The target was a NIPSNAP family protein from Rhizobium.

Target sequence: MITCHLRYIIDAYKIAEFEDYARRWIPIVNRMGGTHHGYFLPSEGASNVAVALFSFPSFTAYEAYRNRMAADAECQATLELEAKNRSIISYERSFMRPVLG

Starting minibinder: GPDRRVTREDIERSAREAREASRDPRIEAIFARQAERVRERLGSNPVPAEDALALARVYKADYVAENILGNPFAGIQ

The two are predicted to dock like this:
Amino acid sequence: MITCHLRYIIDAYKIAEFEDYARRWIPIVNRMGGTHHGYFLPSEGASNVAVALFSFPSFTAYEAYRNRMAADAECQATLELEAKNRSIISYERSFMRPVLG
Amino acid sequence: GPDRRVTREDIERSAREAREASRDPRIEAIFARQAERVRERLGSNPVPAEDALALARVYKADYVAENILGNPFAGIQ
């Protein structure tokens, strides 16, 4: 099992737009063979950092998800909306070995 | 002029162009070396060779989208 970790620098004036993006993306990952662990938005601390974590059984399954999302209308609409909103300033993606319990 | 918004056609075109660019011999050579580096980095947490190659292909697609096609957010979700 592998976990994708995304660290976002977001526009602090667009937290609501980022939250909408996140709420749209969670079920997409879950229906495409992944397990979404959630998005984590600013509360106390930095006003512009968010994190997401989701897992797949393997990097092969992650590649299949990436190929499926590229052709999926809901994914495309969500990405189009984010391109309009520009709530994400930058991101870093890494892969981790999960220990979940 | 106004900011151009990303459309469905832009996303589909970008995906097609990334696949076509990934057949370029210069890009292939770069990613042959990157596939080996992915396998080396996964050495302390080994995965099947096919799995390491799958990740290398994802990195290749993202590199092409970000550095050749001008999409700096290829890896967001």
């Amino acid at each position: 099992m592998i976990t994708c970790h995304l660290r976002y620098i977001i526009d602090a004036y667009k937290i609501a737009e980022f939250e909408d993006y996140a709420r749209r993306w969670i079920p997409i990952v879950n229906r495409m063979g992944g397990t979404h662990h959630g998005y984590f938005l600013p509360s106390e601390g930095a006003s512009n950092v968010a994190v997401a974590l989701f897992s797949f059984p393997s990097f092969t399954a992650y590649e299949a998800y990436r190929n499926r999302m590229a052709a999926d209308a809901e994914c495309q609409a969500t990405l189009e909306l984010e391109a309009k909103n520009r709530s994400i300033i930058s991101y870093e993606r890494s892969f981790m070995r999960p220990v979940l319990g | 002029g106004p900011d151009r918004r990303v459309t469905r056609e832009d996303i589909e075109r970008s995906a097609r162009e990334a696949r076509e660019a990934s057949r370029d011999p210069r890009i292939e050579a770069i990613f042959a070396r990157q596939a080996e580096r992915v396998r080396e980095r996964l050495g302390s947490n080994p995965v099947p060779a096919e799995d390491a190659l799958a990740l290398a292909r994802v990195y290749k697609a993202d590199y092409v989208a970000e550095n050749i096609l001008g999409n700096p957010f290829a890896g967001i979700q």

All the structures and effects on binding described here came from a predictive model, and none from experiments at the bench.

The first variant, A74S, was predicted to be neutral. Binder Ala74, in the C-terminal loop, hydrogen-bonded to target Arg66 through its backbone, and serine did the same. A main-chain bond can survive a change of side chain, which probably explains the tolerance. The starting design remained the parent, the best design so far and the basis for the next variant.

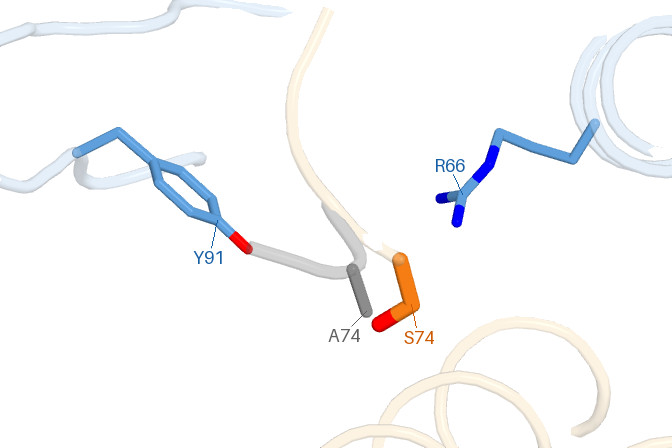
A74S beside target Arg66 and Tyr91, with the old side chain in gray, the new one in orange and target residues in blue. These views use one predicted model apiece and draw its polar contacts as dashes; the text goes by what most predictions agree on, which may be fewer bonds.

With R5Y, E50L and Q77F, predicted binding was reduced, and the model could not place the variant reliably. Binder Arg5 and Glu50 had contributed little contact, but the terminal Gln77 had lain against target Trp25, Phe54, Tyr65 and Met69, its backbone bonding to Tyr8, Tyr21 and Tyr39. A rigid phenyl ring may have fitted poorly there, although the other substitutions could not be cleared of blame.

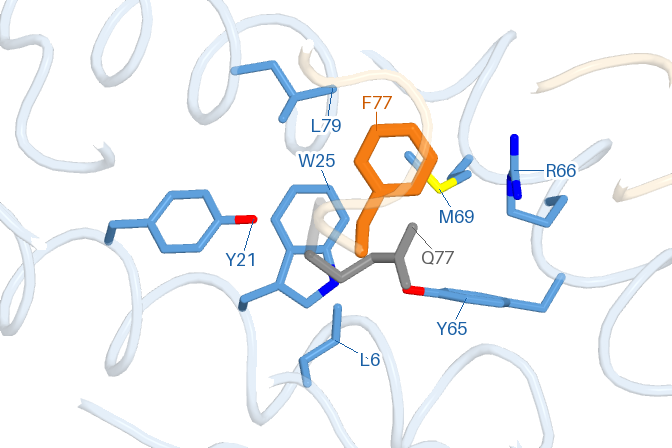
Q77F with target residues including Tyr21, Trp25, Tyr65 and Met69.

Combining T7E, D51F and L55Y was predicted to be strongly deleterious, leaving no trustworthy binding arrangement. Binder Thr7 had only grazed the target. In helix 3, however, Asp51 had hydrogen-bonded to target Thr60 and the backbone of Phe59 and Thr60, while Leu55 had rested on Phe59 and Phe95. Phenylalanine cannot accept those bonds, and tyrosine may have crowded the space that leucine filled.

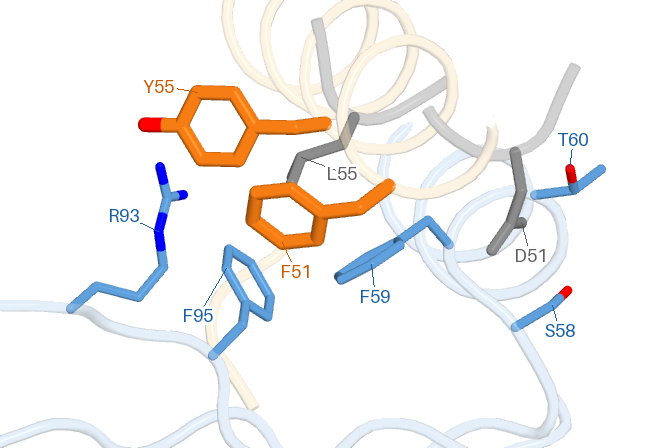
D51F and L55Y, with the variant laid onto the earlier design's pose, near target Ser58, Phe59, Thr60, Arg93 and Phe95.

V6L, V58E and A74K together reduced predicted binding, and the binder's position became uncertain. Binder Val6 had been peripheral and Ala74 had bonded through its backbone, whereas Val58 in helix 3 had nestled against target Tyr62, Glu63 and Arg66. Plausible causes included burying a carboxylate near target Glu63 and bringing a lysine close to target Arg66.

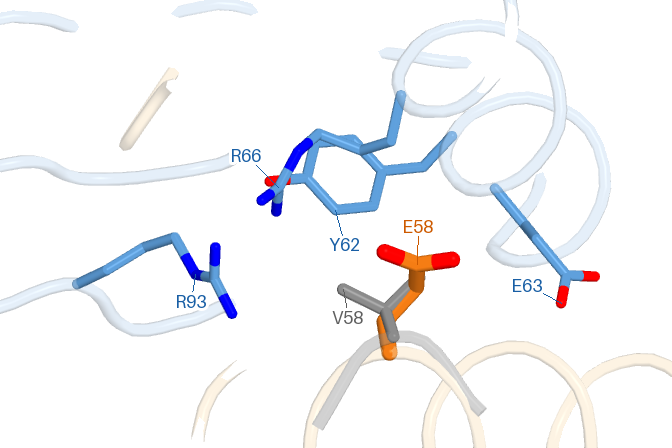
V58E among target Tyr62, Glu63, Arg66 and Arg93.

Predicted binding was sharply reduced by D51F, F73Y and I76G, again without a dependable model of the complex. The hydrogen bonds of binder Asp51 were sacrificed once more. In the C-terminal loop, Phe73 had covered target Ile88, Ile89 and Tyr91, and Ile76 had touched Leu79 and Tyr91. Glycine removed the latter side chain and probably loosened the loop. Both variants containing D51F fared very poorly, which cast suspicion on it without isolating it.

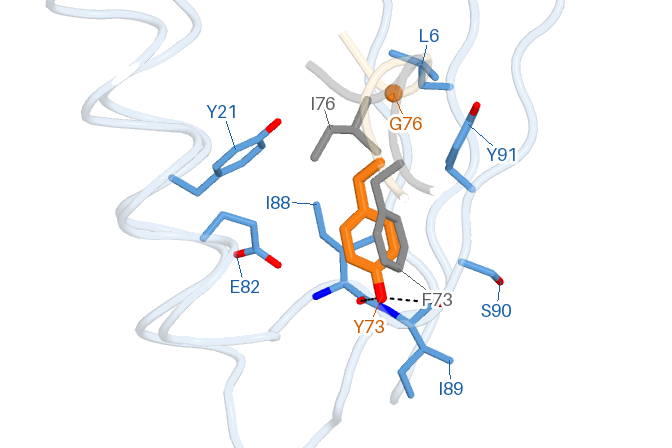
F73Y and I76G with target residues including Tyr21, Ile88, Ile89 and Tyr91.

F73H alone was predicted to be beneficial. Binder His73 kept the contact with target Ile88, gave up the packing against Ile89 and Tyr91, and hydrogen-bonded to the backbone of Ile89. Its smaller, polar ring seemed well suited to a strand offering both a nonpolar side chain and an available backbone group. The tail also shifted, with binder Ile76 gaining backbone bonds to target Tyr8 and Tyr21 as Gln77 lost some contacts. This variant became the parent.

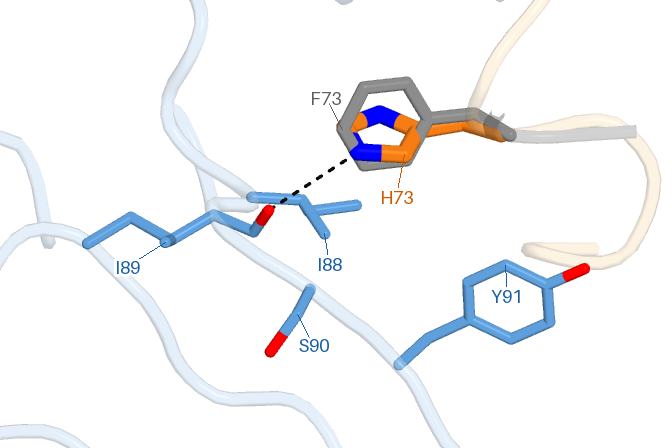
F73H against target Ile88, Ile89, Ser90 and Tyr91.

Adding N45H and A52V improved predicted binding. In the loop before helix 3, binder Asn45 had only brushed target Arg97, whereas histidine lay against both Arg97 and Ile2, perhaps because a ring offers a broader surface. Binder position 52, in helix 3, made no lasting contact as either alanine or valine. Their separate effects were unknown, and both were carried forward.

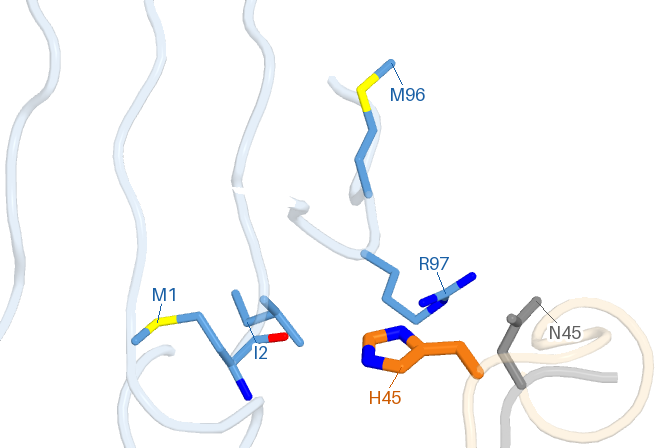
N45H near target Met1, Ile2, Met96 and Arg97.

The variant with L42P, E66A and Q77Y was predicted to be strongly deleterious and could not be positioned with confidence. Binder Leu42 had touched target Phe59, Glu66 had hydrogen-bonded to Tyr91, and Gln77 had lain against Trp25 and Met69. Each substitution carried a risk: proline could distort helix 2, alanine could not make the glutamate's bond, and tyrosine put another bulky ring at the terminus.

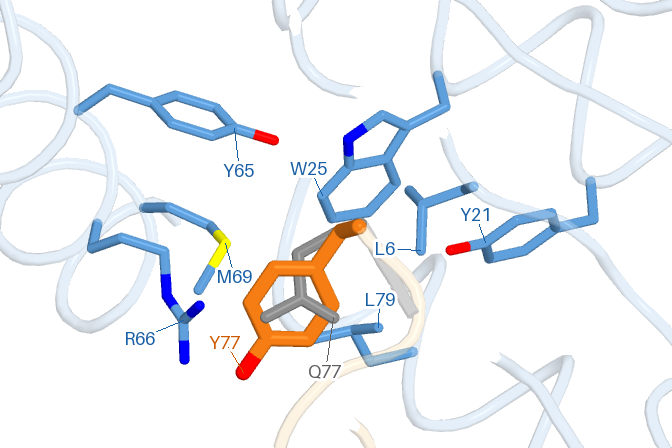
Q77Y with target residues including Tyr21, Trp25, Tyr65 and Met69.

R8E, E36L and K60M, one in each binder helix, were jointly predicted to be beneficial. None of these positions held a persistent target contact before or after. Elsewhere, binder Leu55 gained contact with target Tyr62 and binder Tyr59 with target Arg93, while Val6 and Ile11 near the binder's N-terminus lost theirs. The substitutions may have acted indirectly, by altering how the helices sat together. All three entered the parent.

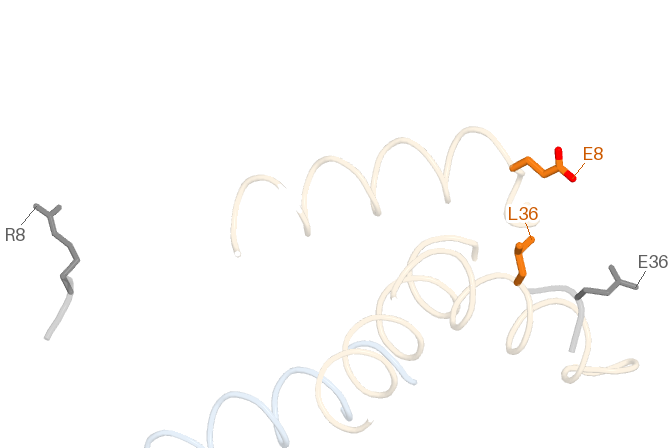
R8E and E36L, with the old binder laid onto the new pose and no target residue close enough to be drawn.

P2R left predicted binding unchanged. Neither proline nor arginine at this spot in the binder's N-terminal loop engaged the target, so the added charge presumably found no partner there. The parent was retained.

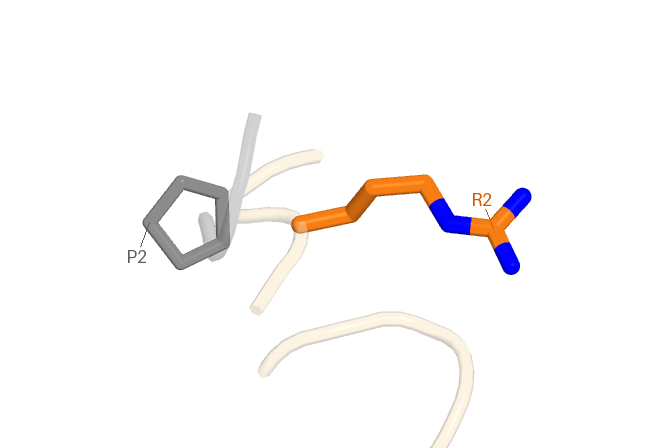
P2R, with no target residue close enough to be drawn.

V47P with I76A was also predicted to be neutral. Proline at binder loop position 47 touched target Phe59 as valine had. Ala76 lost the isoleucine's contacts with target Tyr21, Leu79 and Ile88, but kept the contact with Tyr91 and the backbone bond to Tyr8. The large side chain therefore looked dispensable in this setting, although new contacts from binder Asp51 and His73 may have compensated. Neither substitution was kept.

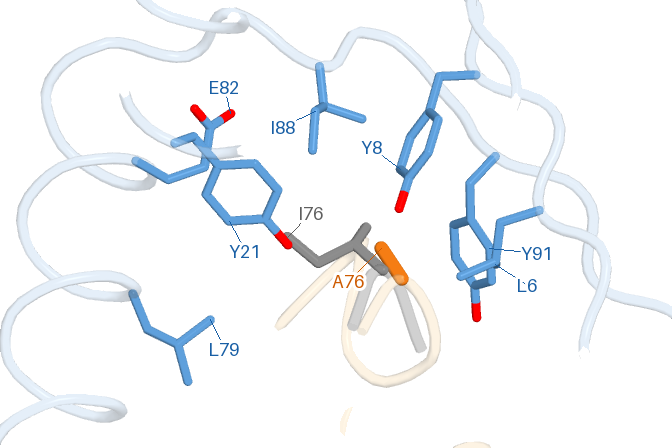
I76A with target residues including Tyr8, Tyr21, Leu79, Ile88 and Tyr91.

Pairing E9A with N71D reduced predicted binding. Binder positions 9, in helix 1, and 71, in the C-terminal loop, had no stable contact with the target in either form. Binder Leu55 and Tyr59 lost their contacts with target Tyr62 and Arg93 respectively, while His45 and Asp51 gained others. These mixed, indirect changes offered no clear explanation.

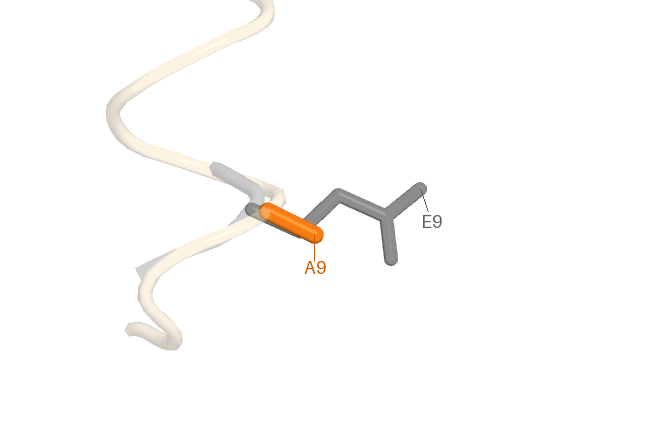
E9A, with no target residue close enough to be drawn.

When N71D was combined with E12R instead, predicted binding was unchanged, and the parent stayed in place. Binder position 12, also in helix 1, formed no lasting target contact, and neither did position 71. The comparison suggested that the preceding loss involved E9A, unless E12R had offset a cost of N71D.

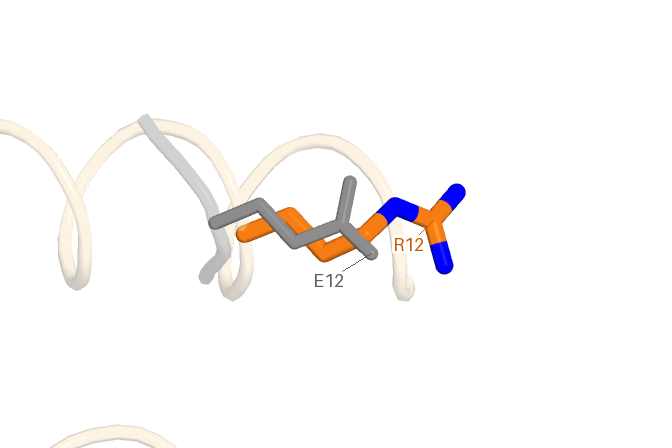
E12R, with no target residue close enough to be drawn.

D62E, H73L and G75R were together predicted to be deleterious. Binder Glu62 preserved the aspartate's salt bridges to target Arg66 and Arg93. Binder Arg75 kept the glycine's backbone bond to target Tyr91 and added contact with Tyr91 and Arg93, though it brought like charges together. Binder Leu73 left target Ile88 for Ala83 and could not bond to the Ile89 backbone as histidine had. The bond from binder Glu66 to target Tyr91 also disappeared, so the added packing may not have repaid the lost polar contacts.

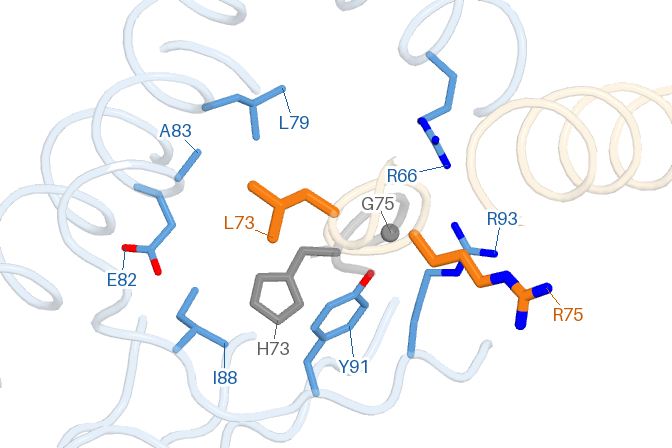
G75R and H73L with target residues including Ala83, Ile88, Tyr91 and Arg93.

On its own, E66W greatly reduced predicted binding. Binder Glu66, in helix 3, had hydrogen-bonded to target Tyr91, but tryptophan scarcely reached that residue. Binder His73 also lost its hold on target Ile88 and Ile89, and Leu55 lost contact with Tyr62. The glutamate probably helped secure the neighboring loop on the target, a role that the bulky indole could not fill.

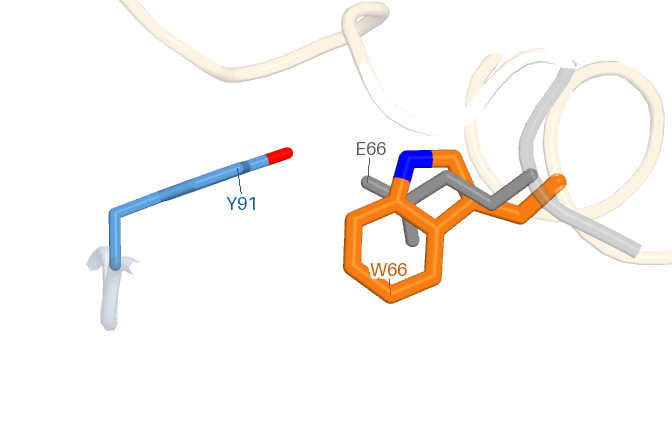
E66W beside target Tyr91.

Predicted binding was reduced with L55A, H73L and I76V. Binder Ala55 still touched target Phe59 but no longer reached Tyr62 or Phe95. Leu73 lay against target Ile88 and Tyr91 without the bond to Ile89. Val76 touched target Tyr8 and Tyr91 but lost the backbone bond to Tyr8 and the contacts with Tyr21, Leu79 and Ile88. Since an even smaller residue had been tolerated at binder position 76, the changes at 55 and 73 were the likelier causes.

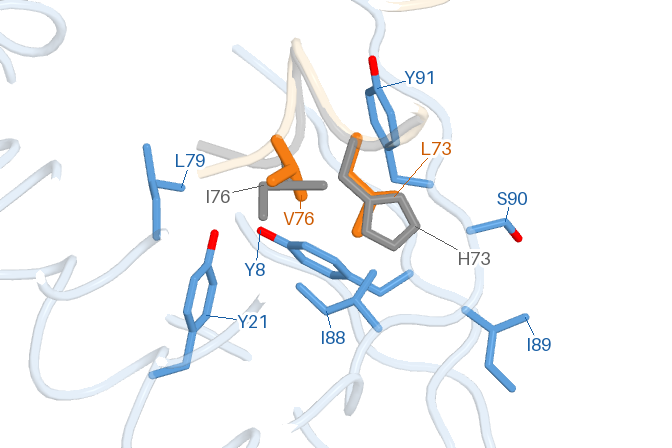
I76V and H73L with target residues including Tyr8, Tyr21, Ile88, Ile89 and Tyr91.

A54P with L55E was predicted to be strongly deleterious, and the model found no convincing placement. Binder Ala54 had fitted against target Thr60 and Glu63, and Leu55 against Phe59, Tyr62 and Phe95. Proline could disrupt helix 3, while glutamate would press a charge into an aromatic patch. Either might have been enough.

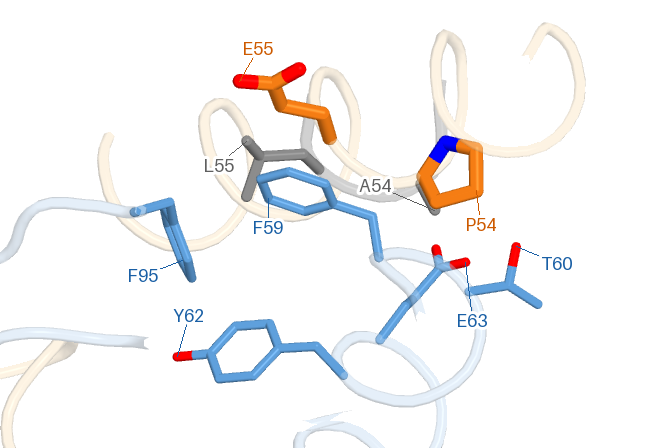
A54P and L55E facing target Phe59, Thr60, Tyr62, Glu63 and Phe95.

R23G, I27L and A29P improved predicted binding. Binder position 23 lay in the loop before helix 2, and 27 and 29 lay early in that helix. None engaged the target before or after, so the contacts did not explain the gain, though glycine and proline may have influenced the turn into the helix. This variant became the parent.

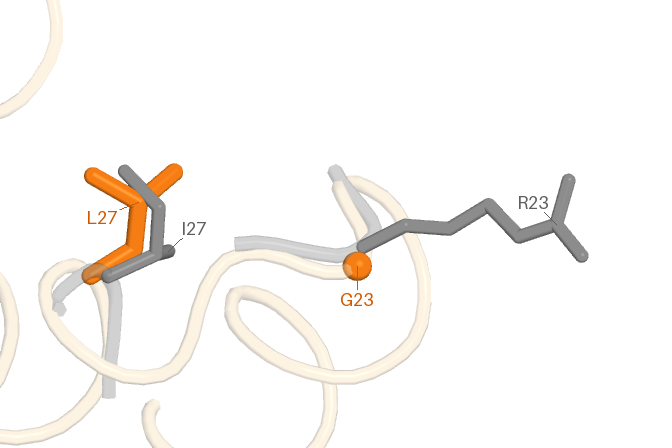
R23G and I27L, with no target residue close enough to be drawn.

The combination of L42F, P72I and H73W was predicted to be deleterious. Binder Phe42 met target Phe59 more fully than leucine had, and Ile72 formed a backbone bond to Tyr91, which proline had only skimmed. Trp73 spread across target Ile88, Ile89, Ser90 and Tyr91 but lacked the histidine's bond to the Ile89 backbone. Binder Glu66 lost its bond to target Tyr91, and Leu55 and Tyr59 lost some packing. Broader coverage apparently did not make up for these losses, and the parent was kept.

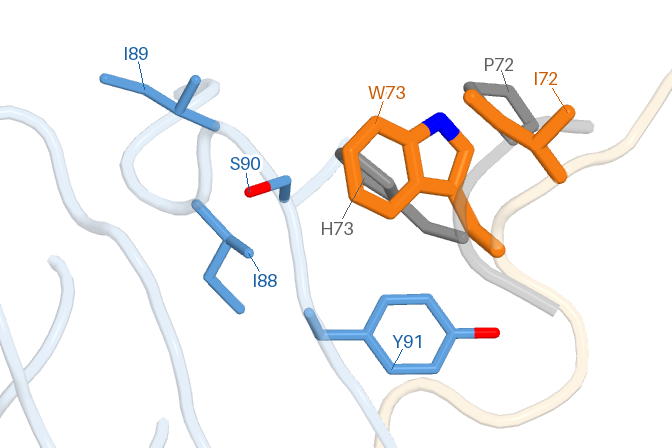
H73W and P72I against target Ile88, Ile89, Ser90 and Tyr91.

The best design overall thus carried R8E, R23G, I27L, A29P, E36L, N45H, A52V, K60M and F73H. Its predicted binding was greatly improved over the start, and its interface was modelled with confidence.

Final sequence: GPDRRVTEEDIERSAREAREASGDPRLEPIFARQALRVRERLGSHPVPAEDVLALARVYMADYVAENILGNPHAGIQ

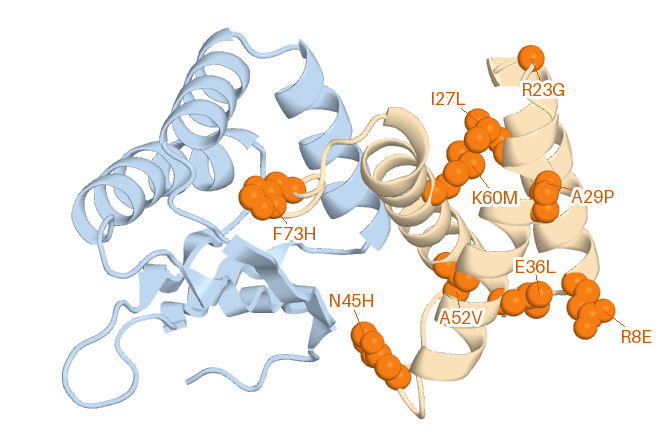
The whole final complex, with the target in pale blue, the binder in pale orange and side chains that differ from the start as orange spheres.

Taken together, the predictions favored an intact helix 3 with nonpolar side chains at its center: binder Ala54 against target Thr60 and Glu63, Leu55 against Phe59, Tyr62 and Phe95, Val58 against Tyr62, Glu63 and Arg66, and Tyr59 against Arg93 and Phe95. Around these, they favored matched polar groups, with binder Asp51 bonding to target Thr60, Arg57 pairing with Glu63, Asp62 bridging Arg66 and Arg93, and Glu66 bonding to Tyr91. Binder His45 and Val47 extended the surface to target Arg97 and Phe59.

In the C-terminal loop, the preferred residue at binder position 73 was histidine, which could both touch target Ile88 and bond to the Ile89 backbone. Binder residues 74 to 76 supplied backbone bonds to target Arg66, Tyr91, Tyr8 and Tyr21, with some freedom of side chain at 74 and 76, and Gln77 rested on Trp25 and Met69.

The clearest thing to avoid was tryptophan in place of binder Glu66. With less certainty, because they were tested only in combinations, the predictions also disfavored aromatic rings at binder positions 51 and 77, acidic residues at 55 and 58, larger or smaller replacements for Leu55, proline at 42 or 54, and any exchange of His73 that gave up its hydrogen bond.